The target is a bacterial DUF4365 domain-containing protein.

Target sequence: MLFIKMGIKEVHKWEQTVVKILNIDGWDLEWSGGSYEHFDARGLTPKNNKCVIEMKFRHTYYETKMLEKLKYDKLMLINEDVHKLYLVFDPKAMYIFWLNNLDLPSLEKMNCPDTTLWTKKKKQKEVYLLEESQASYINNESGFDRCL

Starting binder sequence: MSKFSKNILKLAMQIYGDPEKFIKDVEEFMKKNGIKGSSSLKVEDLSSEELPDVLLEYLDKIQ

This is the structural model for those sequences.
């Protein structure tokens, strides 16, 4: 049987599914993935704070959660009073990182060097490797009060 | 079913408030609407491509 890796349409469906799930739990979100927006959803947290949400789905558990510097920078351009939430789903849990209140770790360079001579530094990605302990919430209970 | 999708399903079950009832309600929804060309009406047997479609359709219905 041919296995098809998760493509962009499957990712968008999971993003929309997550939005629906959170809205049952008191969030007031609108999906905005598949657009030129810099985030996957926007709206209000259960405590009525404005938020934007970036989602990442991982097939493999890693102790640190990668966030690309370019993504972080674009999110942080959004007005200061908007909560910037980075949601990661991996085999172990769901994690919510409240980026406005997070002490960033040191910037790392990670890349898969291109095998051609002509594609150099543009394959490098600058990333933050977020520790699980930096998450404002890790899913082990219902509700998201700690994410505020 | 992919491993992260199990955690998303778990989240939905917790928020629904009755995990076993959630699964049963989803499976009844699948049966009533003939949603699968596949032979399985069990949520646990849905592929990683099928699961989000089923959940999204069901969650849309109950909201």
């Amino acid at each position: 049987m041919l296995f098809i890796k998760m493509g962009i349409k499957e990712v968008h469906k999971w993003e929309q599914t997550v939005v629906k799930i959170l809205n049952i739990d008191g969030w007031d979100l609108e999906w905005s993935g598949g657009s030129y927006e810099h985030f996957d959803a926007r709206g209000l947290t259960p405590k009525n704070n404005k938020c934007v949400i970036e989602m990442k789905f991982r097939h493999t558990y890693y102790e640190t959660k990668m966030l690309e510097k370019l993504k972080y920078d674009k999110l942080m351009l959004i007005n200061e009073d908007v909560h910037k939430l980075y949601l990661v789903f991996d085999p172990k849990a769901m994690y919510i990182f409240w980026l406005n209140n997070l002490d960033l770790p040191s910037l790392e360079k990670m890349n898969c060097p291109d095998t051609t001579l002509w594609t150099k530094k543009k394959k490098q990605k600058e990333v933050y490797l977020l520790e699980e302990s930096q998450a404002s919430y890790i899913n082990n209970e219902s509700g998201f009060d700690r994410c505020l | 079913m992919s491993k992260f999708s199990k955690n998303i399903l778990k989240l939905a079950m917790q928020i629904y408030g009755d995990p076993e009832k959630f699964i049963k309600d989803v499976e009844e929804f699948m049966k009533k609407n003939g949603i699968k060309g596949s032979s399985s009406l069990k949520v646990e047997d849905l592929s990683s491509e099928e699961l989000p479609d089923v959940l999204l359709e069901y969650l849309d219905k109950i909201q």

All structures and binding changes described here are computational predictions, and none has been checked by measurement.

## Mutant 1: p.Leu11Tyr

With p.Leu11Tyr, in the binder's first helix, predicted binding is reduced. Leu11 lies against the target's hydrophobic Ile21, Met94 and Phe144. Tyrosine exchanges Phe144 for Leu22 and forms a hydrogen bond to target Asp25, while binder Gln63 stops packing against target Lys20. The new bond apparently does not make up for the losses, and the starting design remains the parent sequence.

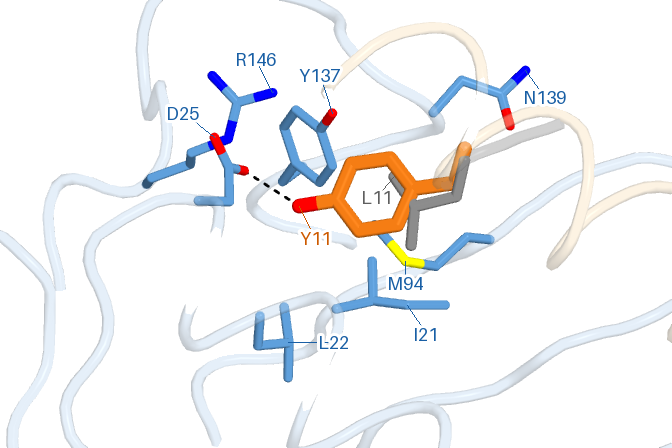
The p.Leu11Tyr edit near target Ile21, Leu22, Asp25 and Met94, with the old side chain in gray, the new one in orange and target residues in blue. Only one of the repeated predictions is pictured each time, with dashes for its possible hydrogen bonds; a bond that most other predictions lack is treated as absent in the text.

## Mutant 2: p.Leu11Ile

At the same position, p.Leu11Ile is predicted to weaken binding. Isoleucine keeps target Met94 and picks up Phe89, but no longer reaches Ile21 or Phe144. Binder Asn7 also loses a hydrogen bond to the backbone of target Pro91, so the cost may be spread along the helix.

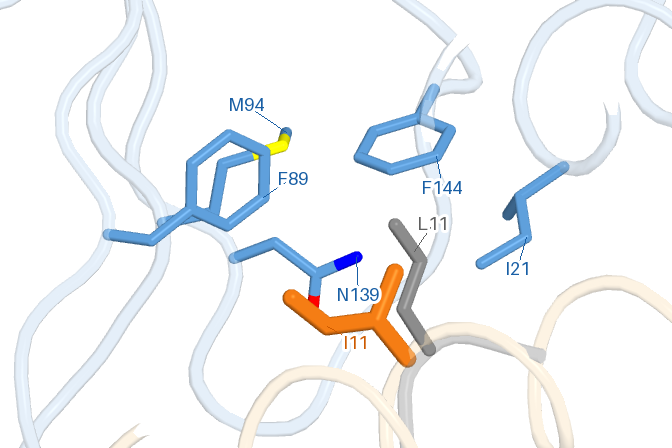
The p.Leu11Ile edit beside target Ile21, Phe89, Met94 and Phe144.

## Mutant 3: p.Phe4Leu

The edit p.Phe4Leu, near the start of the first helix, improves predicted binding. Phe4 sits among target Met6, Trp14, Phe57, His59, Phe89 and Asp90, and leucine retains all of these except Trp14. No new contact explains the gain, though a smaller, more flexible hydrophobic side chain may fit this aromatic pocket more easily. This mutant becomes the parent sequence.

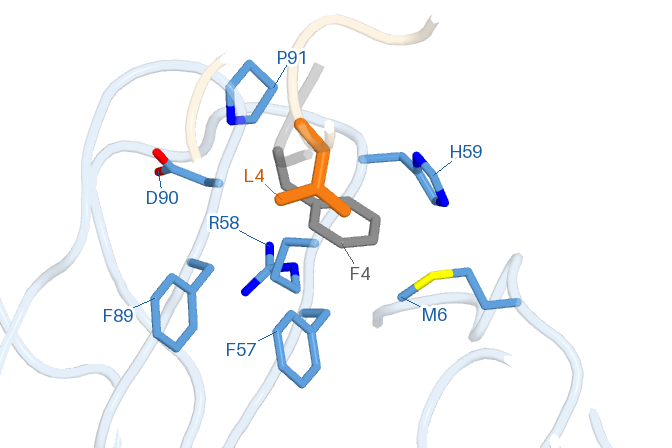
The p.Phe4Leu edit among target Met6, Phe57, His59, Phe89 and Asp90.

## Mutant 4: p.Ala12Phe

Further along the first helix, p.Ala12Phe gives weaker predicted binding. Ala12 touches only target Ile21, whereas phenylalanine also reaches Trp14, Thr17 and Val18 on the same target helix. Despite some gains elsewhere, binder Leu11, Ile15 and Leu55 lose contact with target Ile21, Ile24 and Thr17, respectively. The ring probably crowds its neighbors away from that helix.

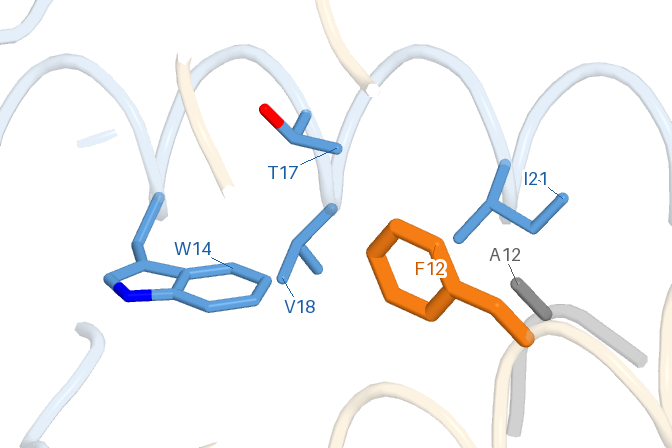
The p.Ala12Phe edit facing target Trp14, Thr17, Val18 and Ile21.

## Mutant 5: p.Leu11Phe

Introducing p.Leu11Phe is predicted to strengthen binding. In the parent sequence, Leu11 contacts target Ile21 and Met94. Phenylalanine keeps both and adds Leu22, Phe89 and Asn139, while binder Leu4 gains target Arg58. The benefit may come from bridging the target's helix, strand and Asn139 loop without having to accommodate tyrosine's hydroxyl at the tip of the ring. The parent sequence now carries p.Phe4Leu/p.Leu11Phe.

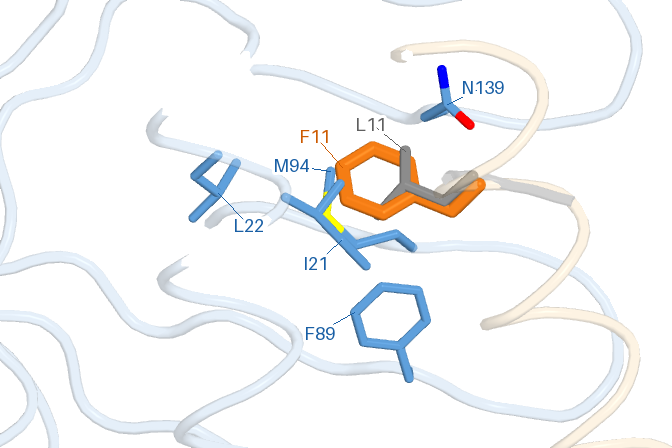
The p.Leu11Phe edit with target Ile21, Leu22, Phe89, Met94 and Asn139.

## Mutant 6: p.Leu4Ile

After p.Leu4Ile, predicted binding is weaker. Isoleucine stays against target Phe57, Arg58, Phe89 and Asp90 but gives up Met6 and His59, and binder Asn7 no longer rests on target Pro91. The two side chains are the same size, which points to shape: branching next to the backbone seems to fill this pocket less well.

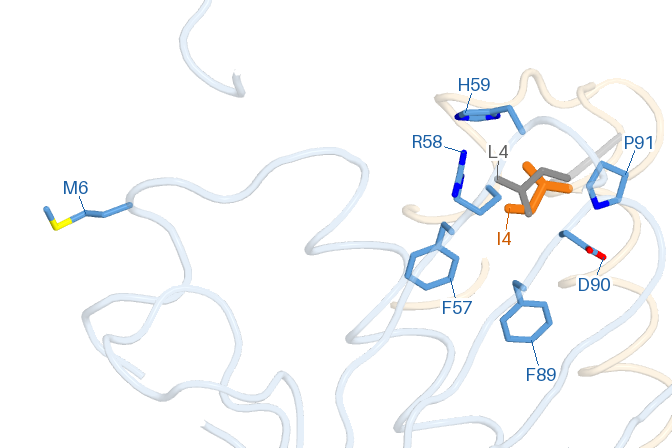
The p.Leu4Ile edit among target Met6, Phe57, Arg58, His59 and Phe89.

## Mutant 7: p.Leu59Asn

In the binder's third helix, p.Leu59Asn greatly reduces predicted binding. Leu59 covers target Lys20 and Ile21, where the lysine's carbon chain and the isoleucine offer a nonpolar surface. The mutant cannot be placed reliably on the target, so its contacts are unknown. A short, polar amide is plausibly a poor match for that surface and may also destabilize the binder's helix.

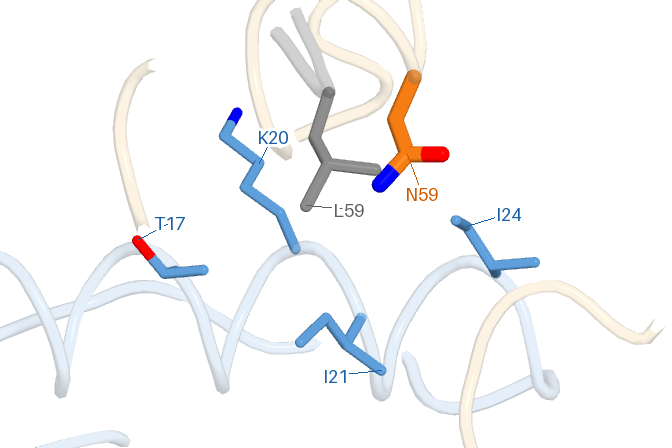
The p.Leu59Asn mutant overlaid on the pose of the parent sequence, near target Thr17, Lys20, Ile21 and Ile24.

## Mutant 8: p.Ile8Met

The first-helix edit p.Ile8Met is predicted to weaken binding. Ile8 nestles against the target's aromatic Trp14, Phe57 and Phe89. Methionine keeps Trp14 and Phe89 but trades Phe57 for Thr17 and Val18. Among other shifts, binder Leu4 also loses target Phe57. The longer, more flexible chain may fit the aromatic cluster less snugly than isoleucine.

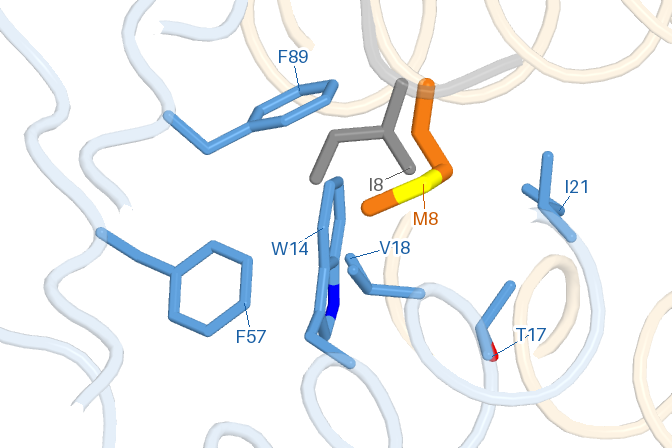
The p.Ile8Met edit beside target Trp14, Thr17, Val18, Phe57 and Phe89.

## Mutant 9: p.Ala12Phe

When p.Ala12Phe is made with Phe11 present in the binder, predicted binding is reduced. As before, the ring extends beyond alanine's contact with target Ile21 to Trp14, Thr17 and Val18, and binder Leu55 loses target Thr17. The same loss in both backgrounds suggests that a large residue here competes for space with the binder's own third helix.

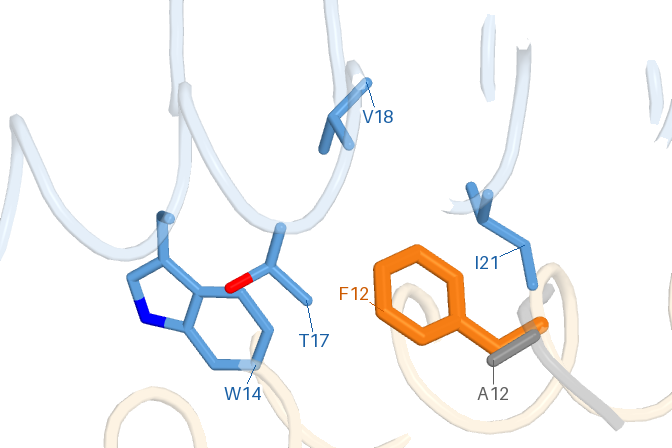
The p.Ala12Phe edit alongside target Trp14, Thr17, Val18 and Ile21.

## Mutant 10: p.Ser5Leu

With p.Ser5Leu in the first helix, predicted binding is weaker. Ser5 only grazes target Trp14, while leucine makes full contact with it, and the rest of the interface stays the same. The contacts do not explain this result.

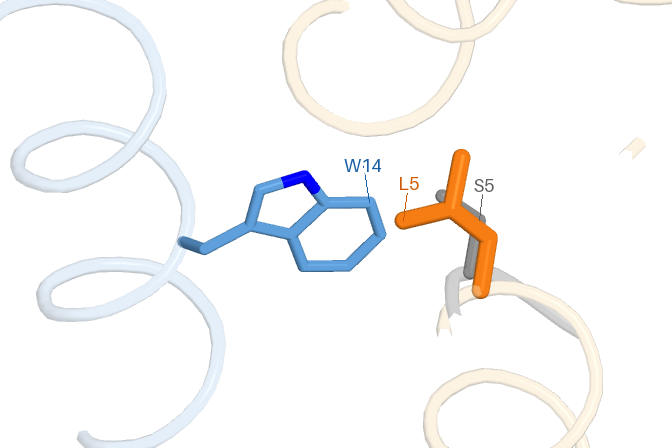
The p.Ser5Leu edit next to target Trp14.

## Mutant 11: p.Leu55Phe

The third-helix edit p.Leu55Phe is predicted to weaken binding sharply. Leu55 lies across target Trp14 and Thr17, but phenylalanine retains only Thr17, and binder Leu4 loses target Arg58. The rigid ring may be unable to settle beside the tryptophan in the space that leucine occupies, even though both residues are hydrophobic.

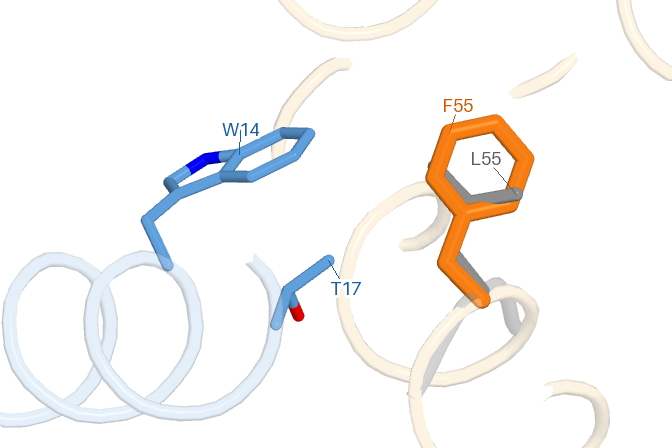
The p.Leu55Phe edit with target Trp14 and Thr17.

## Mutant 12: p.Leu4Ala

For p.Leu4Ala, predicted binding is much weaker. Leu4 contacts target Met6, Phe57, Arg58, His59, Phe89 and Asp90, whereas alanine merely brushes Arg58 and His59. A methyl group probably leaves the pocket largely empty, and a new contact between binder Ser5 and target Trp14 does not compensate.

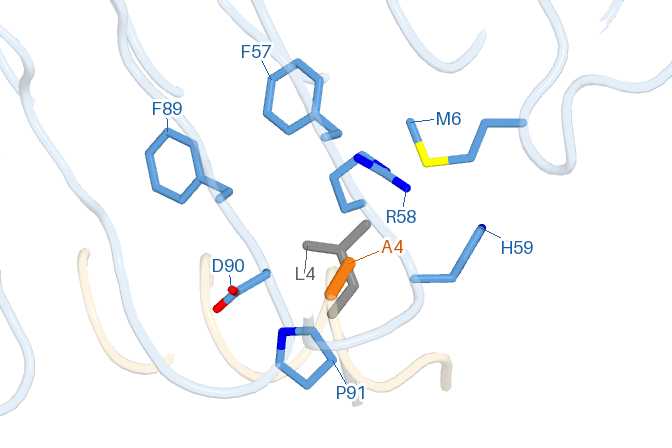
The p.Leu4Ala edit among target Met6, Phe57, Arg58, His59, Phe89 and Asp90.

## Mutant 13: p.Ile8Val

Shortening a side chain by one carbon, p.Ile8Val reduces predicted binding. Valine still meets target Trp14 and Phe89 but falls short of Phe57. Binder Leu55 also loses target Trp14, although binder Ser5 gains it. Together with the methionine result, this suggests that position 8 benefits from both the reach and the shape of isoleucine.

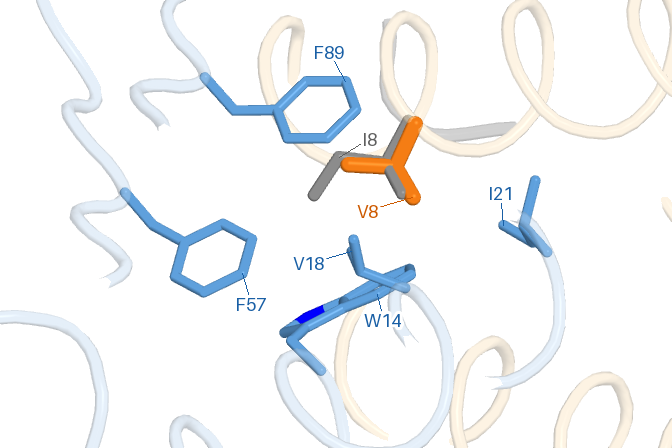
The p.Ile8Val edit facing target Trp14, Phe57 and Phe89.

## Mutant 14: p.Pro52Leu

Early in the third helix, p.Pro52Leu gives stronger predicted binding. Pro52 touches target Lys13 and Trp14, and its backbone forms a hydrogen bond to Thr17. Leucine lacks that bond and lies against Trp14 and Thr17. The first helix adjusts too, with binder Leu4 exchanging target Phe57 and His59 for Trp14 and Pro91. Removing proline's backbone constraint may let the binder seat itself better. The parent sequence becomes p.Phe4Leu/p.Leu11Phe/p.Pro52Leu.

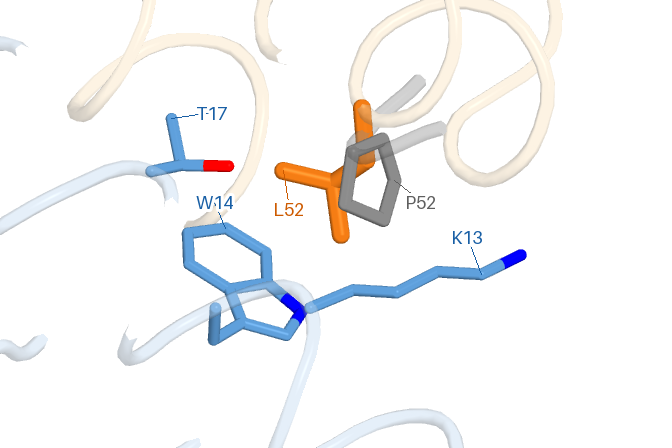
The p.Pro52Leu edit beside target Lys13, Trp14 and Thr17.

## Mutant 15: p.Asn7Met

Back in the first helix, p.Asn7Met is predicted to weaken binding. Asn7 rests on target Phe89 and Pro91 and forms hydrogen bonds to the backbone of Asp90 and Ala93. Methionine touches Phe89, Pro91 and Ala93 but makes neither bond, and binder Leu4 loses target Pro91. Nonpolar contact seems a poor substitute for an amide paired with this stretch of backbone.

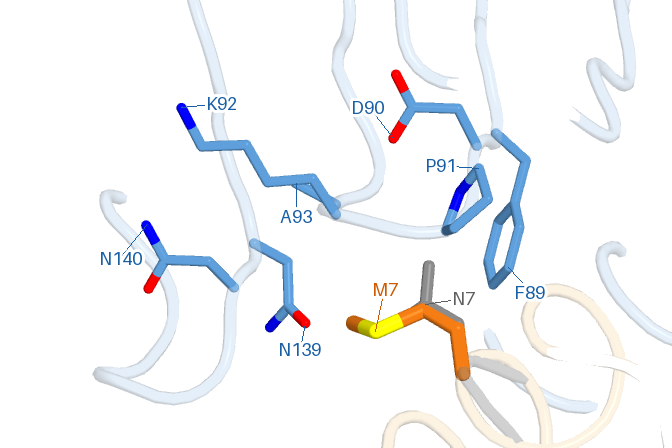
The p.Asn7Met edit near target Phe89, Asp90, Pro91 and Ala93.

## Mutant 16: p.Phe11Thr

With p.Phe11Thr, predicted binding is essentially unchanged. Threonine loses target Ile21, keeps Phe89 and Met94, and forms a hydrogen bond to Asn139 where the ring simply lay against it. That bond may offset the smaller hydrophobic surface. Leucine, isoleucine and tyrosine all miss Asn139, so reaching it could matter more than bulk. The parent sequence keeps Phe11.

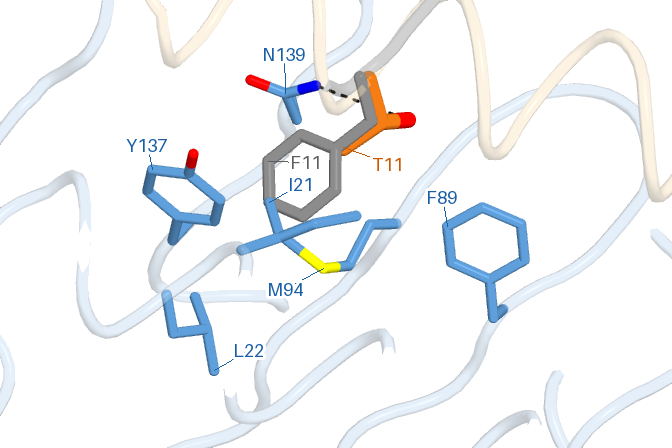
The p.Phe11Thr edit with target Ile21, Phe89, Met94 and Asn139.

## Mutant 17: p.Asn7Thr

The edit p.Asn7Thr greatly reduces predicted binding. Threonine still bonds to the target backbone, but at Asp90 and Pro91 instead of Asp90 and Ala93. Binder Ile8 loses target Thr17 and Ile21, and binder Leu4 moves from target Pro91 back to Phe57 and His59. The shorter side chain may make its bonds only by pulling the first helix out of place, which could explain why it costs more than methionine.

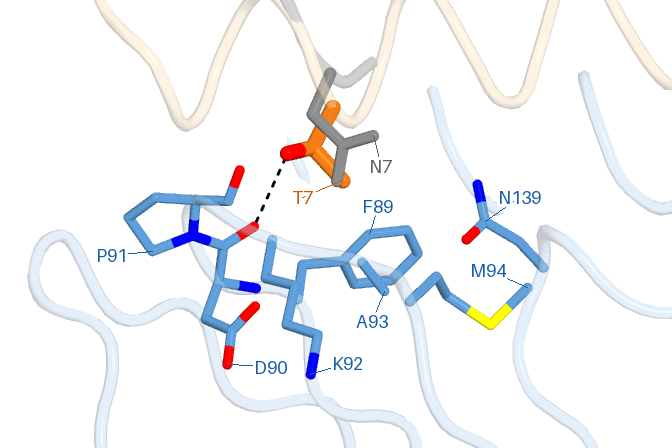
The p.Asn7Thr edit alongside target Phe89, Asp90, Pro91 and Ala93.

## Mutant 18: p.Leu52Gln

In the third helix, p.Leu52Gln leaves predicted binding about the same. Glutamine keeps target Trp14, exchanges Thr17 for Glu10 and Lys13, and forms a hydrogen bond to the backbone of Glu10. Nearby, binder Leu4 loses target Trp14 and Pro91, while binder Ile8 regains target Phe57. Since polar and nonpolar residues fare alike, the earlier gain here may owe more to removing proline than to adding leucine. The parent sequence keeps Leu52.

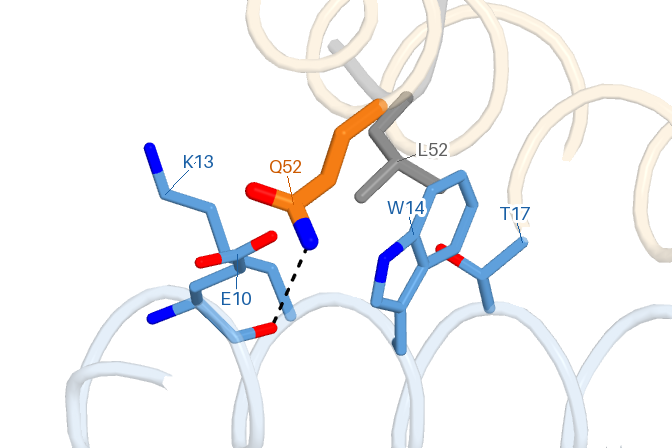
The p.Leu52Gln edit near target Glu10, Lys13, Trp14 and Thr17.

## Final design

The best design is p.Phe4Leu/p.Leu11Phe/p.Pro52Leu, reached with mutant 14. Its predicted binding is much stronger than that of the starting binder, and its interface is modelled with confidence.

Final binder sequence: MSKLSKNILKFAMQIYGDPEKFIKDVEEFMKKNGIKGSSSLKVEDLSSEELLDVLLEYLDKIQ

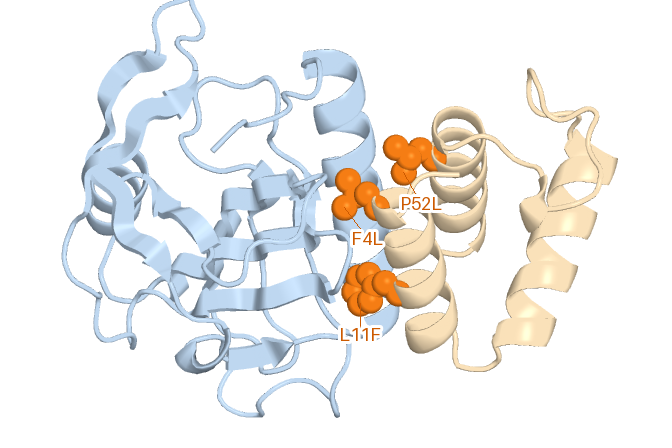
The whole final complex, with the target in pale blue, the binder in pale orange and the side chains changed by p.Phe4Leu/p.Leu11Phe/p.Pro52Leu as orange spheres.

## What the predictions favor

The predictions favor a closely fitted hydrophobic face over target Trp14, Ile21, Phe89 and Met94. On the binder's first helix, position 4 does best with leucine and position 8 with isoleucine, while position 12 prefers alanine to a large ring. Position 7 favors asparagine, whose amide bonds to the backbone of target Asp90 and Ala93. Position 11 accepts phenylalanine or threonine, both of which reach target Asn139 as well as Phe89 and Met94.

On the third helix, the predictions favor leucine at positions 55 and 59, and leucine or glutamine over proline at 52. Binder Asp53 and Asp60 form modelled salt bridges with target Lys13 and Lys20, although no edit tests their importance.

The largest predicted losses, and so the main choices to avoid, are alanine at binder position 4, threonine at 7, phenylalanine at 55 and asparagine at 59. Extra hydrophobic contact alone is a poor guide: leucine at 5 and phenylalanine at 12 each touch more of the target than the residues they replace, yet both are predicted to weaken binding.